A binder for this site on bacterial small ribosomal subunit protein bS20 faces a mixed chemical problem: the helical surface is rich in positively charged lysines and arginines, with exposed aromatic and aliphatic side chains among them.

Target sequence: MANTKSAIKRIKISERNRIRNRVRLGKIKFYTKQFLKFLNENNIEEAKKILPEVISAIDKAAQKGTLHKNTAARKKSKLMKLLNQKLSANLSS

Starting minibinder, 89 residues: SNSSDEEDNKDYKFLTPEELLLLFKEFAKDANFFLGFFRMMLQVYGIKGDGGVITIFMEVLKTTKVSGMTKEELRKEAKKIIEEVKAEQ

Structure prediction before any mutation:
């Protein structure tokens, strides 16, 4: 009966590439969720601190072929737009 | 309502043990993200008697340095997270 450690050792090389892609996407998704959480809490300081990490994760995924370059550019643009929208909303209160 | 959080969590369904291990290692650079990811994975997979997510978390602590907290601090926070998730379920 396979346990957690035994299952890891049996992963095929072709499966390794799929695993790496899923891990990169999982990282982007988690960091994006944290960024959006900070924006929703109106914690602009922490949102600004994490944004470079989110951008870096997206850029790494594009560099490794997990995301198409156009998709990566759109994701980055949307994140910056959401931050700017939040900043504009705070100023016009 | 947290329905958007539940929908976002569906993408983490069916991660293999190796994928979970690798993601934990990716987040070890920041203790807060590491613990945040631990909480999310417990919510997605549930708390199992055979260890599951907790076993992988402990394996990462044994083999990887997590920035920002000692291993003892991380164990304390993990126990707190486990109790909080149990109370939610």

Structures and outcomes are computed, not measured, so every verdict on binding is a prediction drawn from a modelled interface. Each design is made from and compared with the working design, the best so far, which at first is the starting sequence.

## Design 1: N32E and F33S

In binder helix 3, N32 has no steady partner, while F33 lies against target F30, Y31, Q34 and I50. The calculation strongly disfavors N32E with F33S. No reliable pose emerges. Losing the ring without adding nonpolar surface nearby is a plausible cause, though the new glutamate may contribute.

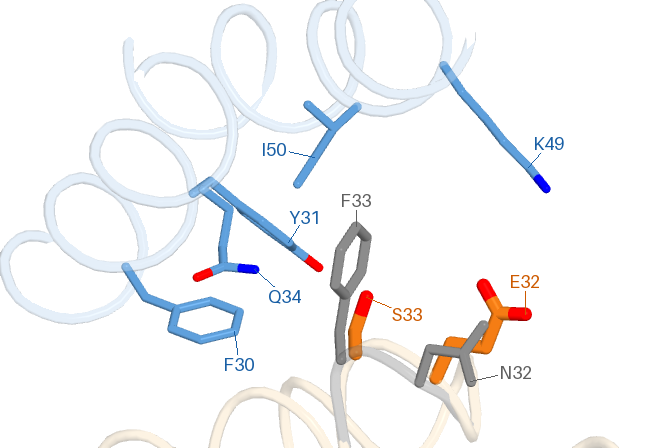
F33S and N32E near target F30, Y31, Q34 and I50, with old side chains gray, new ones orange and target residues blue. In every panel, a dashed line is a polar contact in that particular model; some don't hold up in repeat predictions, and the text doesn't count them.

## Design 2: E19D and L23F

E19D shortens a helix 2 glutamate that touches target I19 and V23 and forms a salt bridge with R22. L23F enlarges a leucine resting on target V23, G26 and K27. The pair is predicted to bind far worse, and its placement is uncertain. Aspartate may fall short of its partner, or the ring may crowd the target helix.

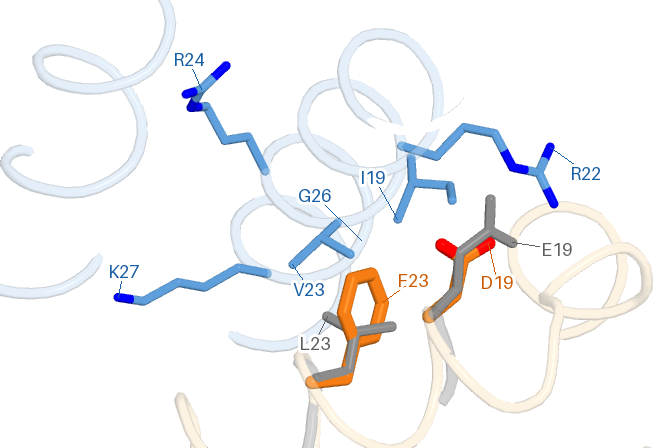
E19D and L23F laid onto the earlier pose, near target I19, R22, V23, G26 and K27.

## Design 3: L23E and F27W

L23E puts a charge where leucine meets target V23, G26 and K27, and F27W enlarges the ring beside target K27, F30 and Y31. The modelled interface deteriorates sharply. With no dependable pose, a partly buried carboxylate and an oversized indole both remain possible explanations.

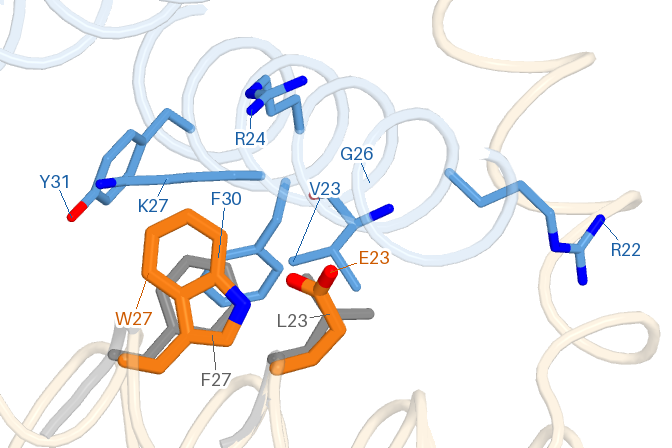
L23E and F27W laid onto the earlier pose, near target V23, G26, K27, F30 and Y31.

## Design 4: D11S and L15I

D11S removes a helix 1 salt bridge to target K29, and L15I alters a loop leucine that only grazes target R22. This design scores below the working design and cannot be placed with confidence. Serine may give up the charge pairing while offering little in exchange, but its effect is not separated from that of isoleucine.

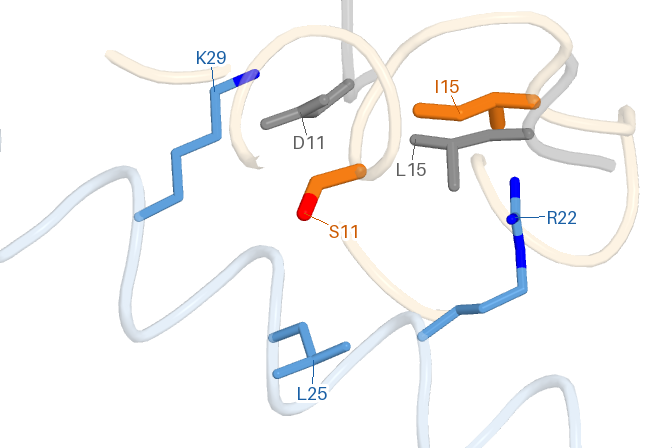
D11S and L15I with target R22, L25 and K29.

## Design 5: F14S

Binder F14, in helix 1, hydrogen-bonds to target R22 through its backbone. F14S is favored by the calculation and enters the working design. Serine keeps the backbone bond and adds a side-chain hydrogen bond to R22, which probably explains the gain, since a hydroxyl can accept a bond from arginine. Elsewhere, binder D8 gains a salt bridge to target K33, and binder F33 loses contact with target F30 and Q34.

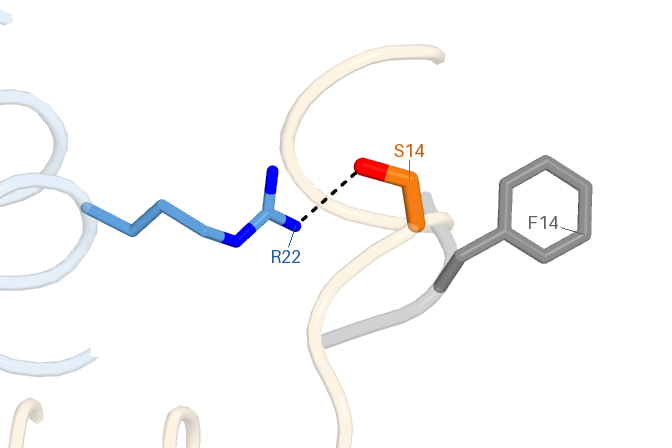
F14S beside target R22.

## Design 6: E19D and F37V

Binder E19 now pairs with target R18 and R22 and touches I19, while binder F37, in helix 3, leans on target F30. With E19D and F37V, the design is expected to be a much weaker binder. No convincing complex results. Both side chains become shorter, so lost reach at either position could be responsible.

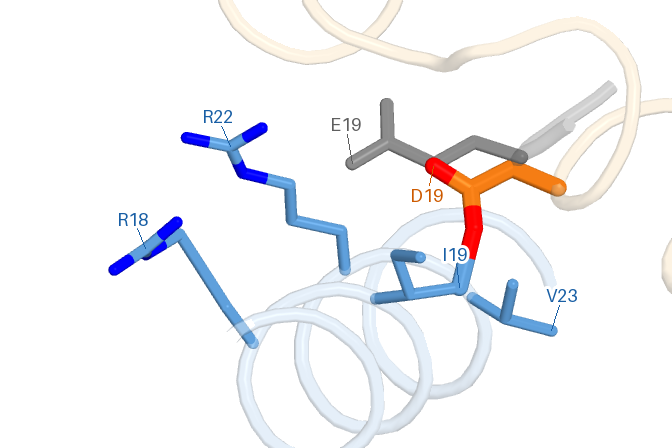
E19D with target R18, I19, R22 and V23.

## Design 7: D11E and Y12N

D11E lengthens the acid paired with target K29. Y12N replaces a helix 1 tyrosine that lies along that lysine and hydrogen-bonds to the target backbone at G26 and F30. The result scores far below the working design, without a settled pose. Asparagine is probably too short to make those bonds, although the longer acid could also matter.

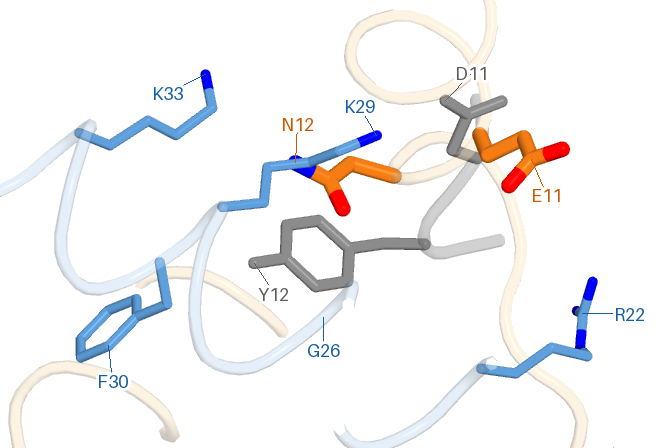
Y12N and D11E laid onto the earlier pose, near target G26, K29 and F30.

## Design 8: G36P and F37Y

G36P and F37Y change helix 3 neighbors facing target F30, which the glycine brushes and the phenylalanine presses against. Predicted binding is much worse, and the binder's position is unresolved. Proline may distort the helix, or the tyrosine hydroxyl may sit poorly in a nonpolar contact.

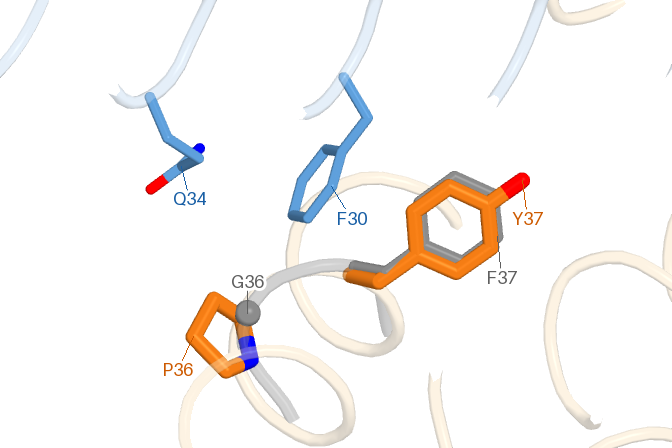
G36P and F37Y with target F30 and Q34.

## Design 9: F33N and G36M

F33N replaces the ring touching target Y31 and I50, and G36M adds a side chain where glycine scarcely reaches target F30. The modelled interface improves, and both mutations join F14S in the working design. Binder N33 retains only the Y31 contact, while M36 settles against F30. Flexible, nonpolar methionine may more than repay the lost ring, though neither mutation is tested alone.

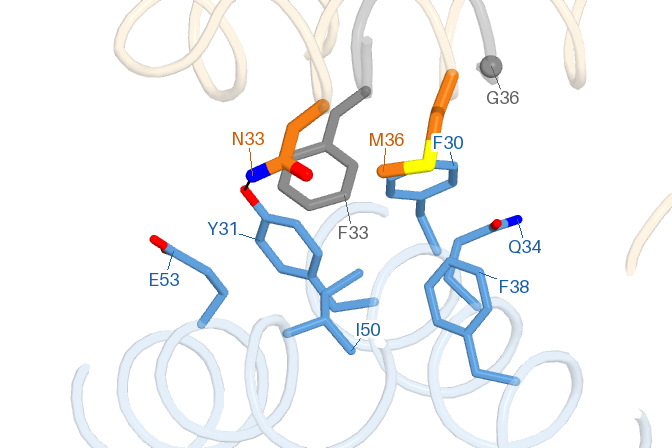
F33N and G36M with target F30, Y31, F38 and I50.

## Design 10: L23P and E26L

In helix 2, L23P replaces the leucine covering target V23, G26 and K27, and L26 arrives through E26L in place of the acid paired with K27. The combination is heavily disfavored by the calculation, which yields no trustworthy pose. Proline lacks the amide hydrogen that a helix needs, and leucine cannot form a salt bridge, so either could be costly.

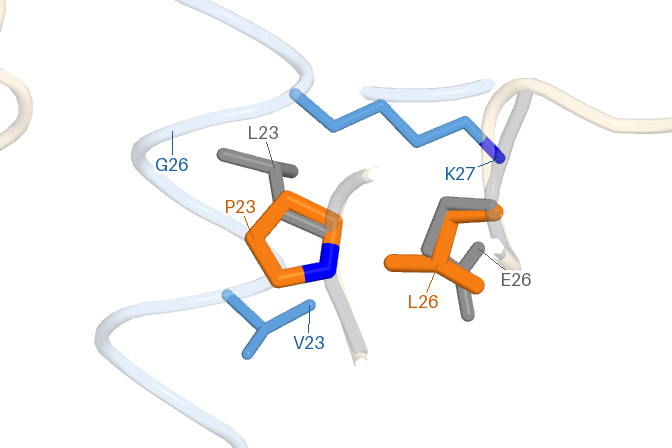
L23P and E26L laid onto the earlier pose, near target V23, G26 and K27.

## Design 11: E19R

E19R reverses the charge of the glutamate that bridges target R18 and R22 and touches I19. This single mutation is predicted to bind far worse. Its contacts cannot be assigned, but repulsion from the target arginines is a likely cause. Together with the aspartate variants, it suggests that charge matters here, and perhaps length too.

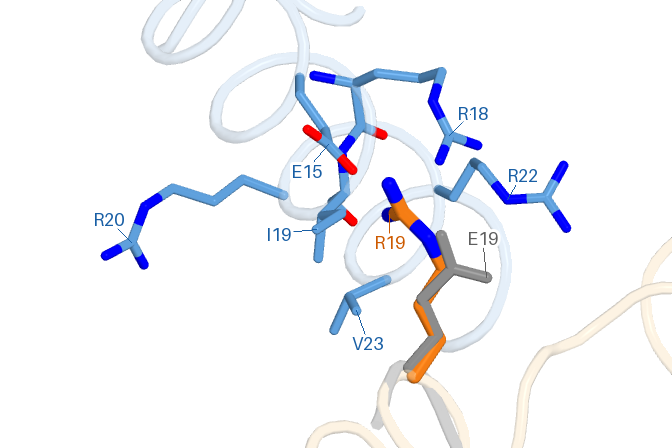
E19R laid onto the earlier pose, near target R18, I19 and R22.

## Design 12: D8E and L15Q

D8E extends the helix 1 aspartate paired with target K29 and K33. L15Q replaces the loop leucine, which now rests on target R22. The modelled interface deteriorates greatly. Binder E8 finds no lasting partner, and Q15 only skims R22. Keeping the charge does not preserve the salt bridges in this design, and either loss of contact could account for the drop.

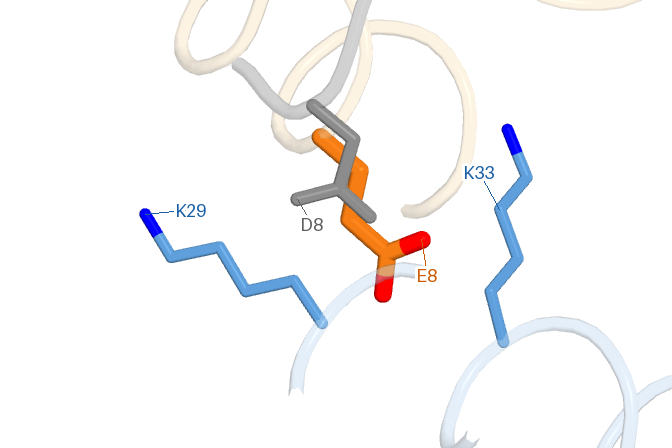
D8E with target K29 and K33.

## Design 13: Y12Q

Y12Q changes only the tyrosine that touches target K29 and bonds to the backbone of G26 and F30. A much weaker binder is expected. Glutamine makes just a glancing contact with K29, the backbone bonds disappear, and binder D8 loses its salt bridges to target K29 and K33. The tyrosine therefore seems to help hold helix 1 in position.

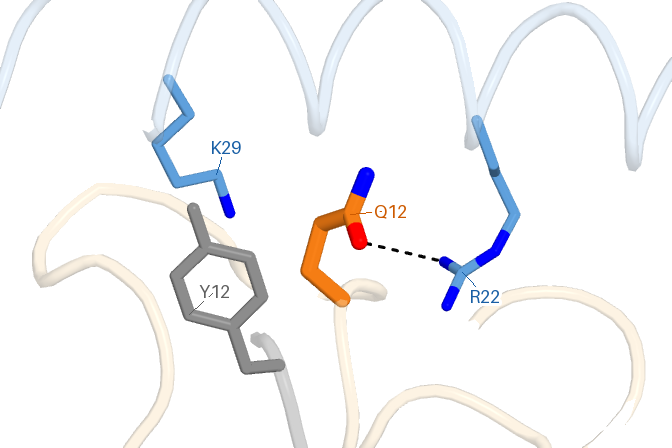
Y12Q near target R22 and K29, with the old binder laid onto the new pose.

## Design 14: N33D

Binder N33 sits against target Y31, and N33D adds a negative charge with little change in shape. It scores far below the working design, and no clear pose is found. A carboxylate may be hard to accommodate near nonpolar target I50 and acidic E53, where a neutral amide is tolerated.

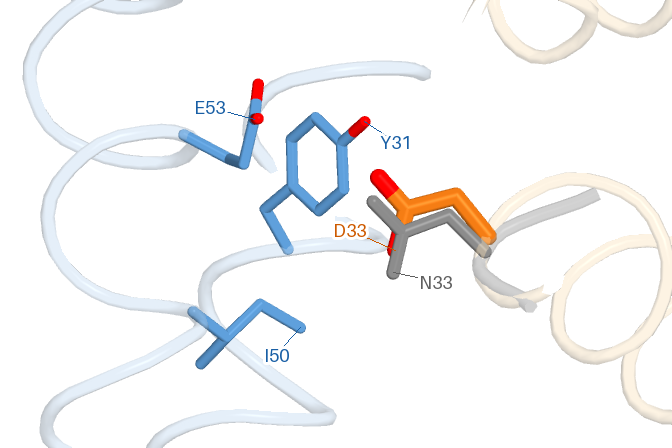
N33D laid onto the earlier pose, near target Y31, I50 and E53.

## Design 15: Y12L and M36F

Y12L replaces the tyrosine contacting target G26, K29 and F30, and M36F puts a rigid ring where methionine meets F30. The calculation disfavors the pair by a wide margin and leaves the pose in doubt. Leucine has no hydroxyl for the backbone bonds, which fits the other tyrosine replacements. The effect of M36F alone is unknown.

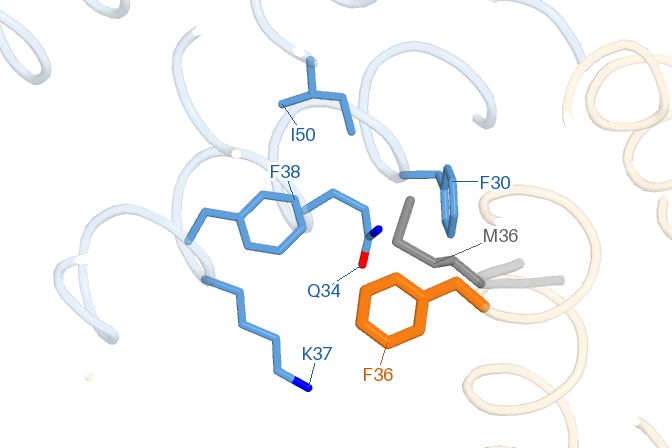
M36F with target F30, Q34 and F38.

## Design 16: D11F and N33F

D11F exchanges the aspartate paired with target K29 for a ring, and N33F restores phenylalanine where asparagine touches target Y31. This design is predicted to bind better and becomes the working design. Binder F11 spreads over target R22, L25, G26 and K29, while binder F33 reaches target Y31, I50 and E53. Binder Y12 also gains packing against target G26, as does binder E26 against target V23. The added nonpolar contact probably outweighs the lost salt bridge, but the credit cannot be divided between the mutations.

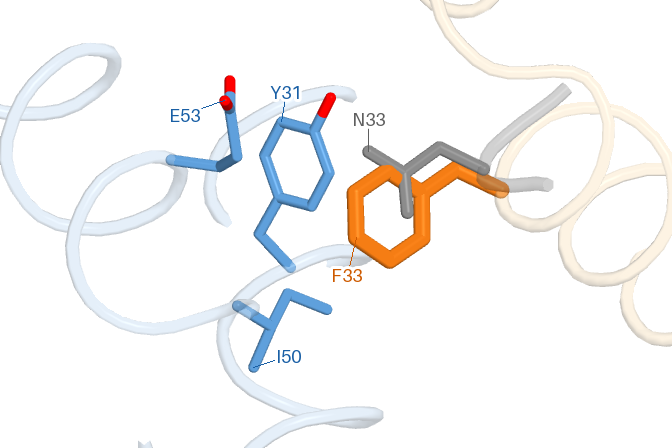
N33F with target Y31, I50 and E53.

## What the predictions favor

Design 16 is the best overall and is predicted to bind far better than the start. It carries D11F, F14S and G36M, with position 33 back at its original phenylalanine.

Final sequence: SNSSDEEDNKFYKSLTPEELLLLFKEFAKDANFFLMFFRMMLQVYGIKGDGGVITIFMEVLKTTKVSGMTKEELRKEAKKIIEEVKAEQ

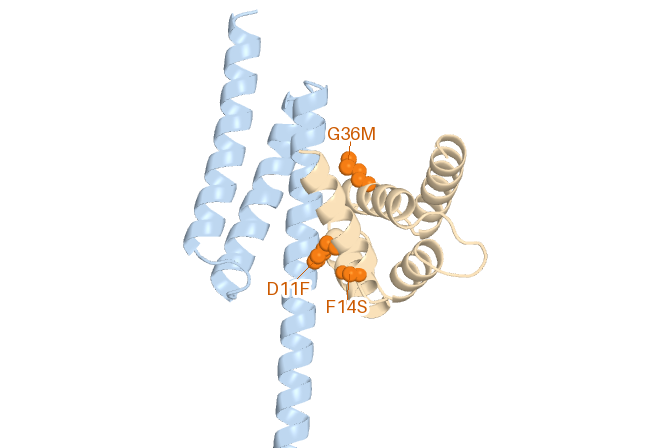
The whole final complex, with the target pale blue, the binder pale orange and the side chains changed by D11F, F14S and G36M as orange spheres.

The predictions favor a nonpolar center bordered by acids. On the binder, F11 and L23 cover the area around target G26, where the absence of a side chain allows a close approach, and Y12 supplies a long aromatic side chain that hydrogen-bonds to the target backbone. Binder F27, M36, F37 and M40 gather around target F30. Binder position 33, facing target Y31, accepts phenylalanine or, alongside M36, neutral asparagine.

At the border, the favored binder has glutamate at 19 for target R18 and R22, glutamate at 26 for target K27, aspartate at 8 for target K29 and K33, and serine at 14 to hydrogen-bond with target R22. Not every salt bridge is needed, as the ring at binder position 11 suggests.

The clearest things to avoid in the binder, each disfavored as a single mutation, are arginine at 19, aspartate at 33 and glutamine in place of Y12. Paired mutations argue less directly against proline in the contact helices, changing the length of the acids at 8 and 19, and adding charge or bulk at the closely fitted positions 23 and 27.